# Shaping a minibinder against Vibrio NifW

We begin with an isoleucine on one of the target's helices, an oily side chain set among positively charged arginines. It belongs to NifW, the nitrogenase-stabilizing/protective protein from Vibrio, and facing it is a minibinder of 64 residues.

Here is the target: MDATLHGHFIDDLEDLETAEDFLNYFNIEFDAKLVRVKRIQLLRMYEKLLSHDADNASYESHKQALCTAYKQITLGRELAFEGGGCHGCTDCSD

And here is the starting binder: MSIEELFELLKRKMGKSSTFRIVKALYRSLQEEGYSSEEAREEWEEFRELLEELLRKAEEKEAQ

Co-folded model of the target and the binder:
Amino acid sequence: MDATLHGHFIDDLEDLETAEDFLNYFNIEFDAKLVRVKRIQLLRMYEKLLSHDADNASYESHKQALCTAYKQITLGRELAFEGGGCHGCTDCSD
Amino acid sequence: MSIEELFELLKRKMGKSSTFRIVKALYRSLQEEGYSSEEAREEWEEFRELLEELLRKAEEKEAQ
């Protein structure tokens, strides 16, 4: 019997319980200790990015939002070391 | 309304949405952290505000 998941991406999310589960589902590599500490902030950013995305039901939108959220929590730890490397901004004073 | 009551009401209104899947994971993560932790108090208050905002949006859609 063919159990086709014909684009039922959202049903797959129902089985996910933790921030780590979401990251693993999307095959996003992550620092487990960082995510453990920041899991609430990660999920909050993830939801916030999706709430502003008109196409918030697609796999691609979810993966992009979660990847962006993860990068944000890692940047919060590295800003002092990468002071001139603002992502999304042109480095005005190289 | 309590956060538990807000969550259950939201589940009835948008429980099949992708947004609710994330909200459910966030709720479980907050519960794991500790309900009465002083350090978690601000996190719980922000979560409550999120639930209330989402409920308002869901009710607006039903009205139209």

Every structure and binding outcome we discuss is computed, not measured.

That isoleucine is the target's I40. The binder's second helix rests L26 and L30 against it, while E32 and E33 pair with the target's R39. The binder's third helix offers glutamates to the target's R44. We compare each step with the best design so far, which we call the reference.

## Step 1: R21M, R28Y and E43Q

These replacements each remove a charge. In the starting binder, R21, R28 and E43 form salt bridges with the target's E14, E17 and R44, respectively, and R21 also touches the target's I10 and L13.

The result is predicted to bind better and becomes the reference. M21 lies against the target's L13 and E14, Y28 against its E17, and Q43 against its I40. Exposed salt bridges compete with water, so packing may be worth more here, though we cannot single out one replacement.

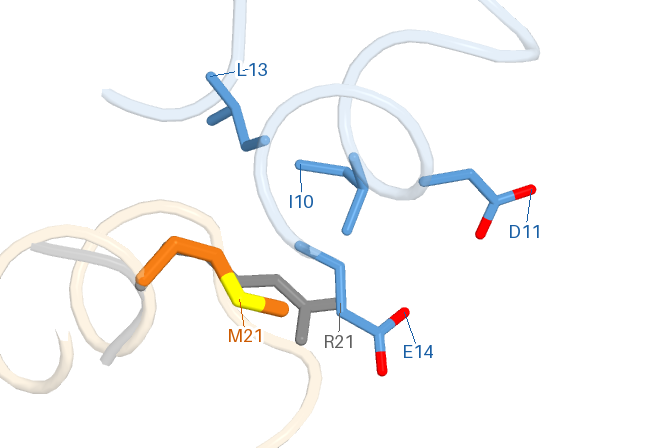
R21M beside target I10, D11, L13 and E14, with the old side chain gray, the new one orange and target residues blue. In every panel, a dashed line is a polar contact in that particular model; a bond that most other predictions lack is treated as absent in the text.

## Step 2: K57R

On the binder's third helix, K57 just grazes the target's S51. Arginine keeps the charge but spreads it over a broader tip.

Predicted affinity falls, so we keep lysine. R57 also only grazes S51, while the binder's I22 loses the target's H62 and its E33 loses the target's I40. The cost may be indirect.

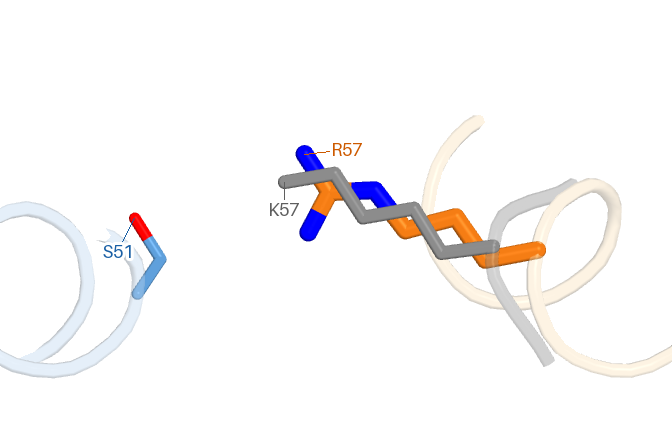
K57R near the target's S51.

## Step 3: T19S, S29Q and L50F

The binder's T19 brushes the target's E47 and N56, and S29 brushes its R39, I40 and L43. From the binder's third helix, L50 leans on that same E47.

Predicted binding is about the same, and the reference stays. S19 hydrogen-bonds to target E47, Q29 to target E20 and the A19 backbone, and F50 meets target L43, R44 and E47. But the binder shifts, and its S18 leaves the target's H62. Perhaps gains and losses cancel.

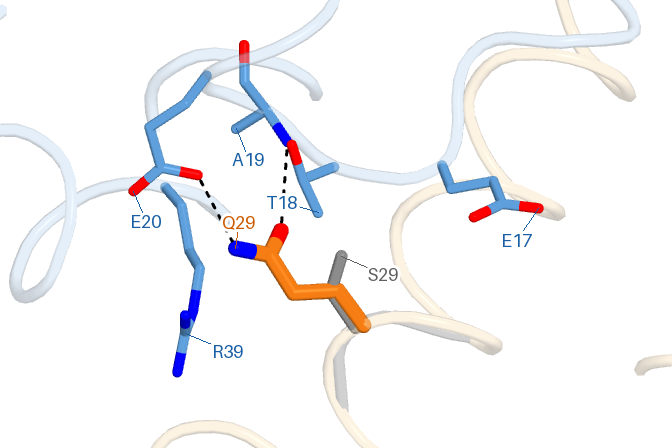
S29Q near target E17, T18, A19, E20 and R39, with the old binder laid onto the new pose.

## Step 4: L50F

What about the phenylalanine alone? It puts a rigid ring in place of the leucine that touches the target's E47.

This design is predicted to bind worse and is set aside. F50 reaches the target's R44 as well as E47, but the binder moves, and its S18 and I22 no longer nestle against the target's H62. Making room for the ring may unsettle the second helix.

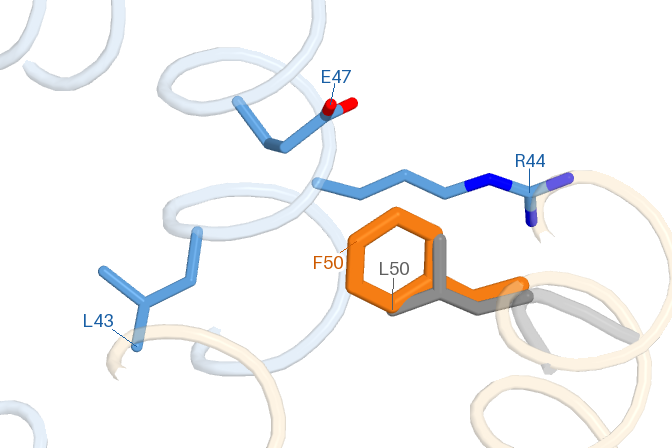
L50F near target L43, R44 and E47, with the old binder laid onto the new pose.

## Step 5: S29Q

Now take the glutamine alone, replacing a small serine in faint contact with the target's R39, I40 and L43.

The replacement is expected to hurt, so serine stays. Q29 touches the target's T18 and hydrogen-bonds to its A19 backbone, but binder A25 loses target L43, and binder E33 loses target I40. The new bond apparently does not repay the lost packing.

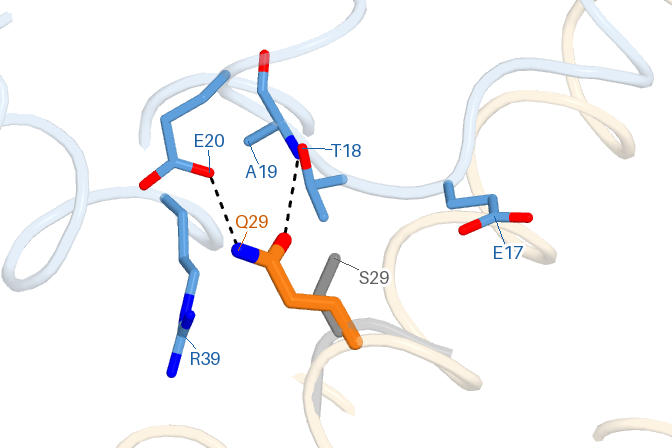
S29Q near target E17, T18, A19, E20 and R39, with the old binder superimposed on the new pose.

## Step 6: A25V

The binder's A25 points its methyl group at the target's F22 and L43. Valine is larger and branches close to the backbone.

Predicted binding is weaker, and we keep alanine. V25 retains both partners and adds the target's E17 and T18, while the binder's Y28 loses E17. Valine may crowd this spot, and it generally suits helices less well.

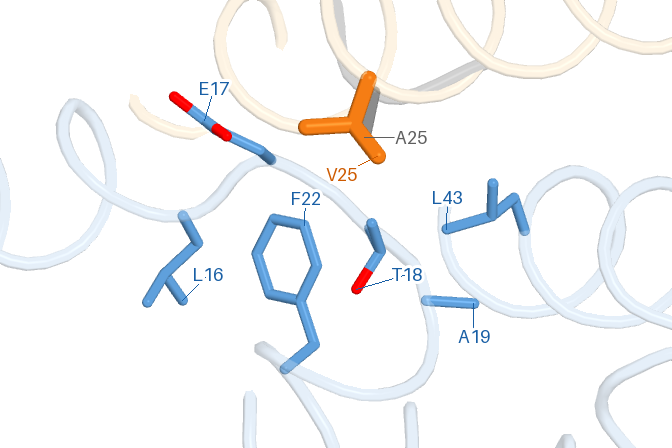
A25V among target L16, E17, T18, A19, F22 and L43.

## Step 7: L30K, E33K and E46D

The binder's L30 and E33 both touch the target's I40, and E33 pairs with its R39. The binder's E46 only skims the target's R44.

Predicted affinity falls sharply, and none of these is kept. K30 still touches I40, and D46 forms a salt bridge with R44, but K33 loses both partners and merely grazes the target's V37. Adding positive charge beside the target's arginines is a likely cause, though the replacements are not separated.

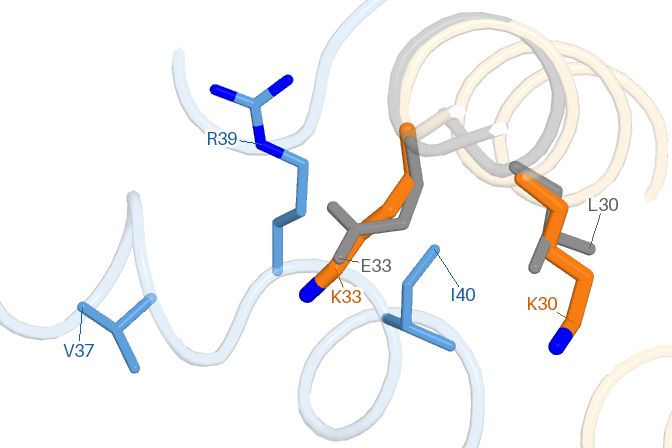
E33K and L30K near target V37, R39 and I40.

## Step 8: L54M

On the binder's third helix, L54 has only a glancing contact with the target's E47. Methionine is also nonpolar, but unbranched and more flexible.

This replacement is predicted to be helpful, and it joins the reference. M54 touches E47 just as lightly, and the binder's S18 loses a hydrogen bond to the target's N56 backbone. The contacts do not explain the gain.

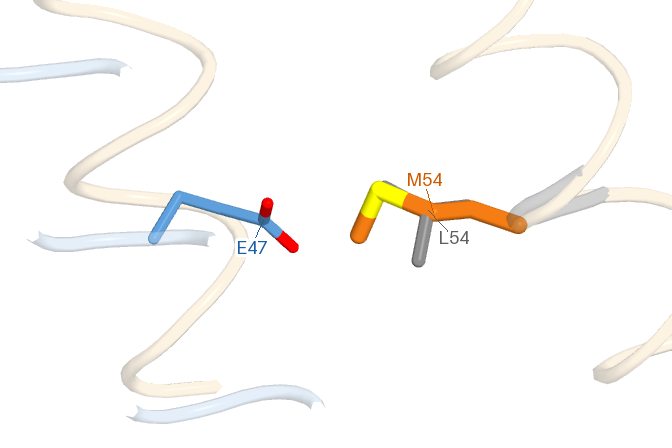
L54M near target E47, with the old binder laid onto the new pose.

## Step 9: T19S

In this reference, the binder's T19 lightly touches the target's L50 and H62. Serine takes away a methyl group.

The design is predicted to bind far worse, so threonine stays. S19 brushes the target's N56 instead, and the binder's Q43 trades its contact with target I40 for a backbone hydrogen bond to target R44. The methyl may help seat the helix, but these changes hardly account for so large a drop.

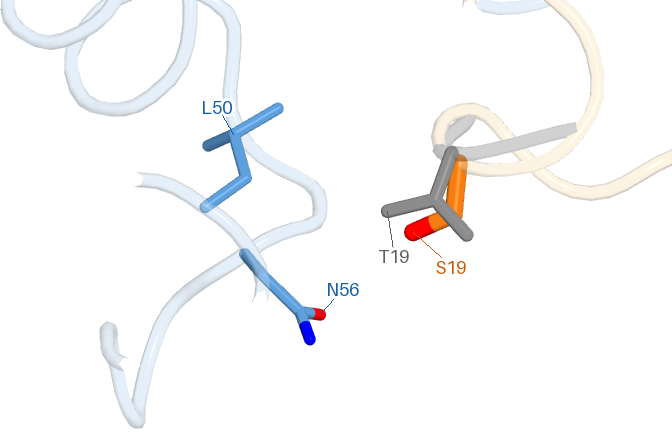
T19S near target L50 and N56.

## Step 10: M21R, A25V and L50F

Here we replace the binder's M21, which lies on target L13 and E14, its A25, on target F22 and L43, and its L50, on target E47.

Predicted binding is much weaker, and the reference holds. R21 forms a salt bridge with E14, but the binder's K16 loses its own. V25 misses L43, F50 adds target R44, and the shifted binder pulls S18 off target H62. Since A25V and L50F were each unfavorable alone, their costs may accumulate.

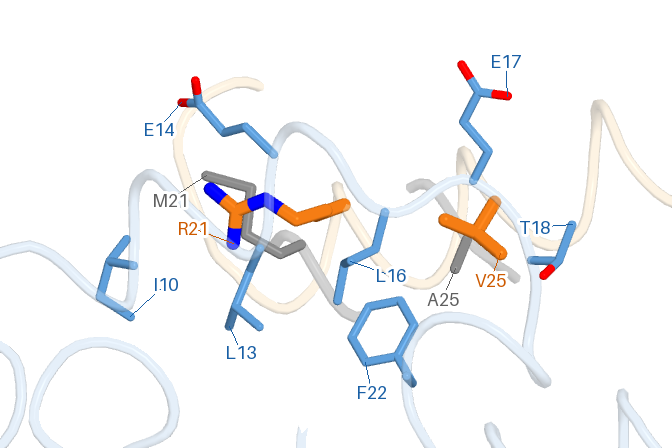
A25V and M21R near target I10, L13, E14, E17, T18 and F22.

## Step 11: T19S, S29Q and K57R

The binder's T19 grazes target L50 and H62, its S29 grazes target R39, I40 and L43, and its K57 now has no lasting partner.

Together the replacements are expected to hurt badly, and we drop them. S19 makes no stable contact, Q29 bonds to the target's A19 backbone, and R57 skims its S51. Binder E32 also loses target R36. The drop resembles that for T19S alone, although step 3 shows that context matters.

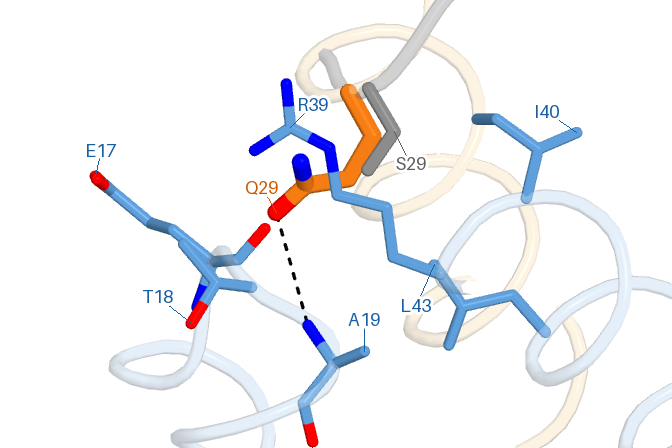
S29Q among target E17, T18, A19, R39, I40 and L43.

## Step 12: M21R

This step restores the binder's original arginine by itself, where M21 rests on the target's L13 and E14.

Predicted affinity falls, so methionine stays. R21 keeps both contacts and pairs with E14, but binder K16 loses its salt bridge to that glutamate, as does binder E32 to target R36. Arginine may simply compete with the lysine. This suggests that methionine contributes to the gain in step 1.

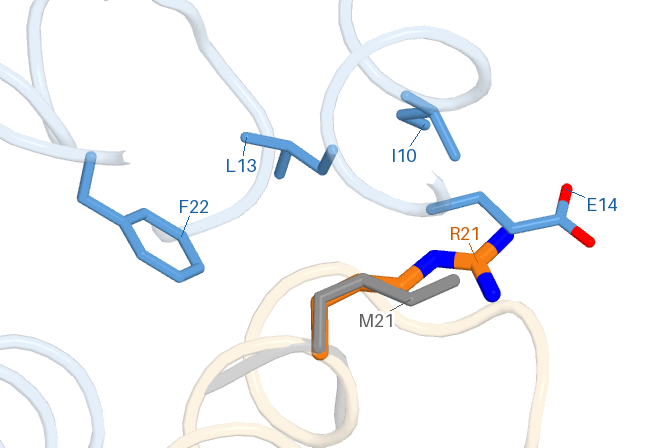
M21R near target I10, L13, E14 and F22.

## Step 13: K57R

We return to K57R, now in a binder carrying M54, where the lysine has no consistent contact with the target.

This time it is predicted to be harmless, with no real gain, and the reference is unchanged. R57 hydrogen-bonds to the backbone of the target's S51. At the rim, such a bond may be worth little more than one to water.

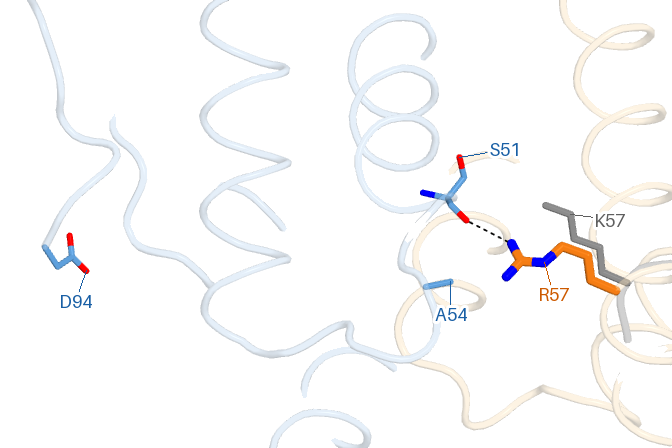
K57R near target S51, A54 and D94.

## Step 14: K16L, A25I and L26S

From a binder loop, K16 pairs with the target's E14. On the second helix, A25 meets target F22 and L43, and L26 meets target I40, L43 and R44.

The combination is predicted to be very harmful and is discarded. The binder cannot be placed reliably, so we have no new contacts to read. Losing a salt bridge, crowding position 25 and removing a central leucine could all contribute.

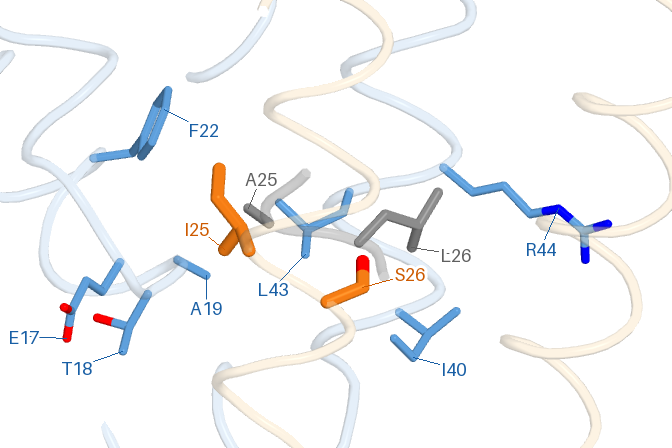
A25I and L26S with target E17, T18, A19, F22, I40, L43 and R44.

## Step 15: E33L

The binder's E33 offers its charge to the target's R39 and also leans on its I40. Leucine is similar in size but nonpolar.

The design is predicted to bind worse, and glutamate stays. L33 keeps the I40 contact but cannot form the salt bridge, so the negative charge probably matters, consistent with step 7.

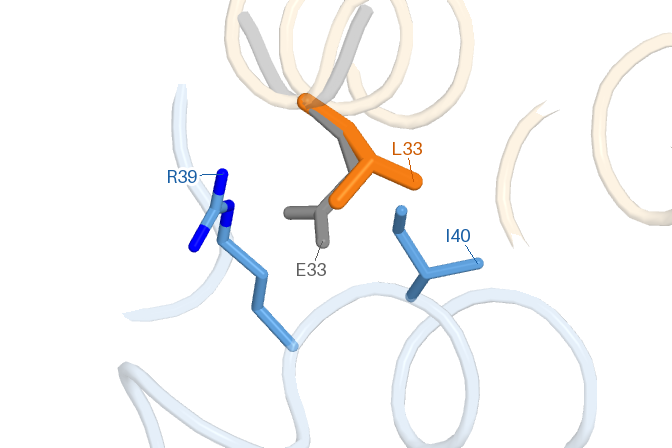
E33L beside target R39 and I40.

## Step 16: S18N, L26F and E33D

The binder's S18 hydrogen-bonds to target H62, its L26 sits among target I40, L43 and R44, and its E33 engages target R39 and I40.

Predicted affinity falls steeply, leaving the reference in place. The binder shifts: N18 touches target L13 and H62 without the hydrogen bond, F26 lies against target A19, R39 and L43, and D33 finds no regular partner. The ring may be too bulky and the aspartate too short, but we cannot divide the blame.

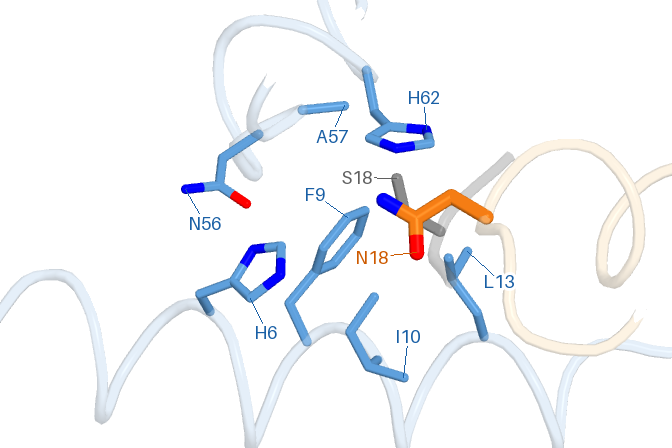
S18N among target H6, F9, I10, L13, N56, A57 and H62.

## Step 17: E42Q

On the binder's third helix, E42 makes no sustained contact with the target. Glutamine keeps its shape and removes its charge.

Predicted binding is weaker, so we keep glutamate. Q42 has no partner either, but binder E32 loses its salt bridge to target R36. Direct contacts offer no explanation, though longer-range attraction to the target's arginines might.

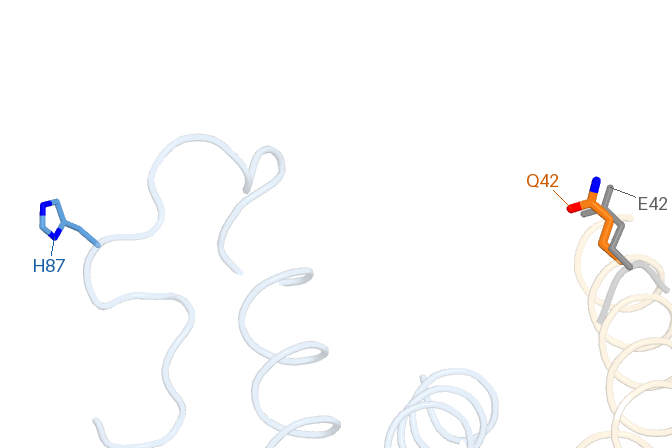
E42Q with the target's H87.

## What this target wants from a binder

The best design is the one from step 8, carrying R21M, R28Y, E43Q and L54M. It is predicted to bind better than the start, with a confidently modelled interface.

Here is its sequence: MSIEELFELLKRKMGKSSTFMIVKALYYSLQEEGYSSEEAREQWEEFRELLEEMLRKAEEKEAQ

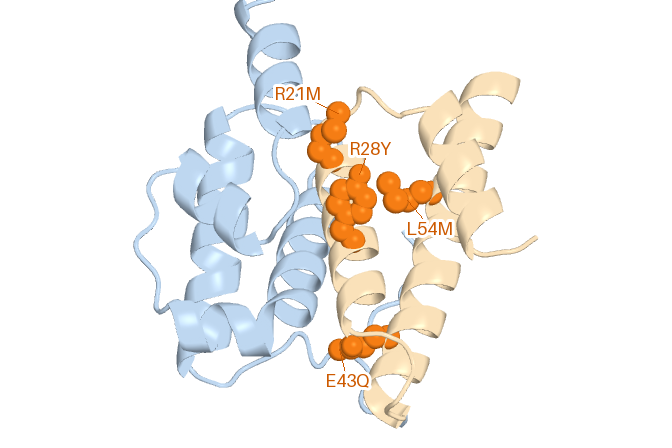
The whole final complex, with the target pale blue, the binder pale orange and side chains that differ from the start as orange spheres.

The predictions favor a closely fitted nonpolar face on the binder's second helix. I22 meets target Y46, E47 and H62, a small A25 fits against target F22 and L43, and L26 and L30 cover target I40.

Around that face, they favor binder glutamates at 32, 33 and 46 for the target's R36, R39 and R44. At the other end, the favored design has K16 and M21 beside target E14, Y28 on target E17, and S18 bonded to target H62. The binder's T19, E42 and M54 are preferred too, for less obvious reasons.

The predictions argue against extra bulk at binder positions 25, 29 or 50 as single replacements, and against giving up negative charge near the target's arginines. When a replacement gains a contact, we should always ask what the rest of the interface loses.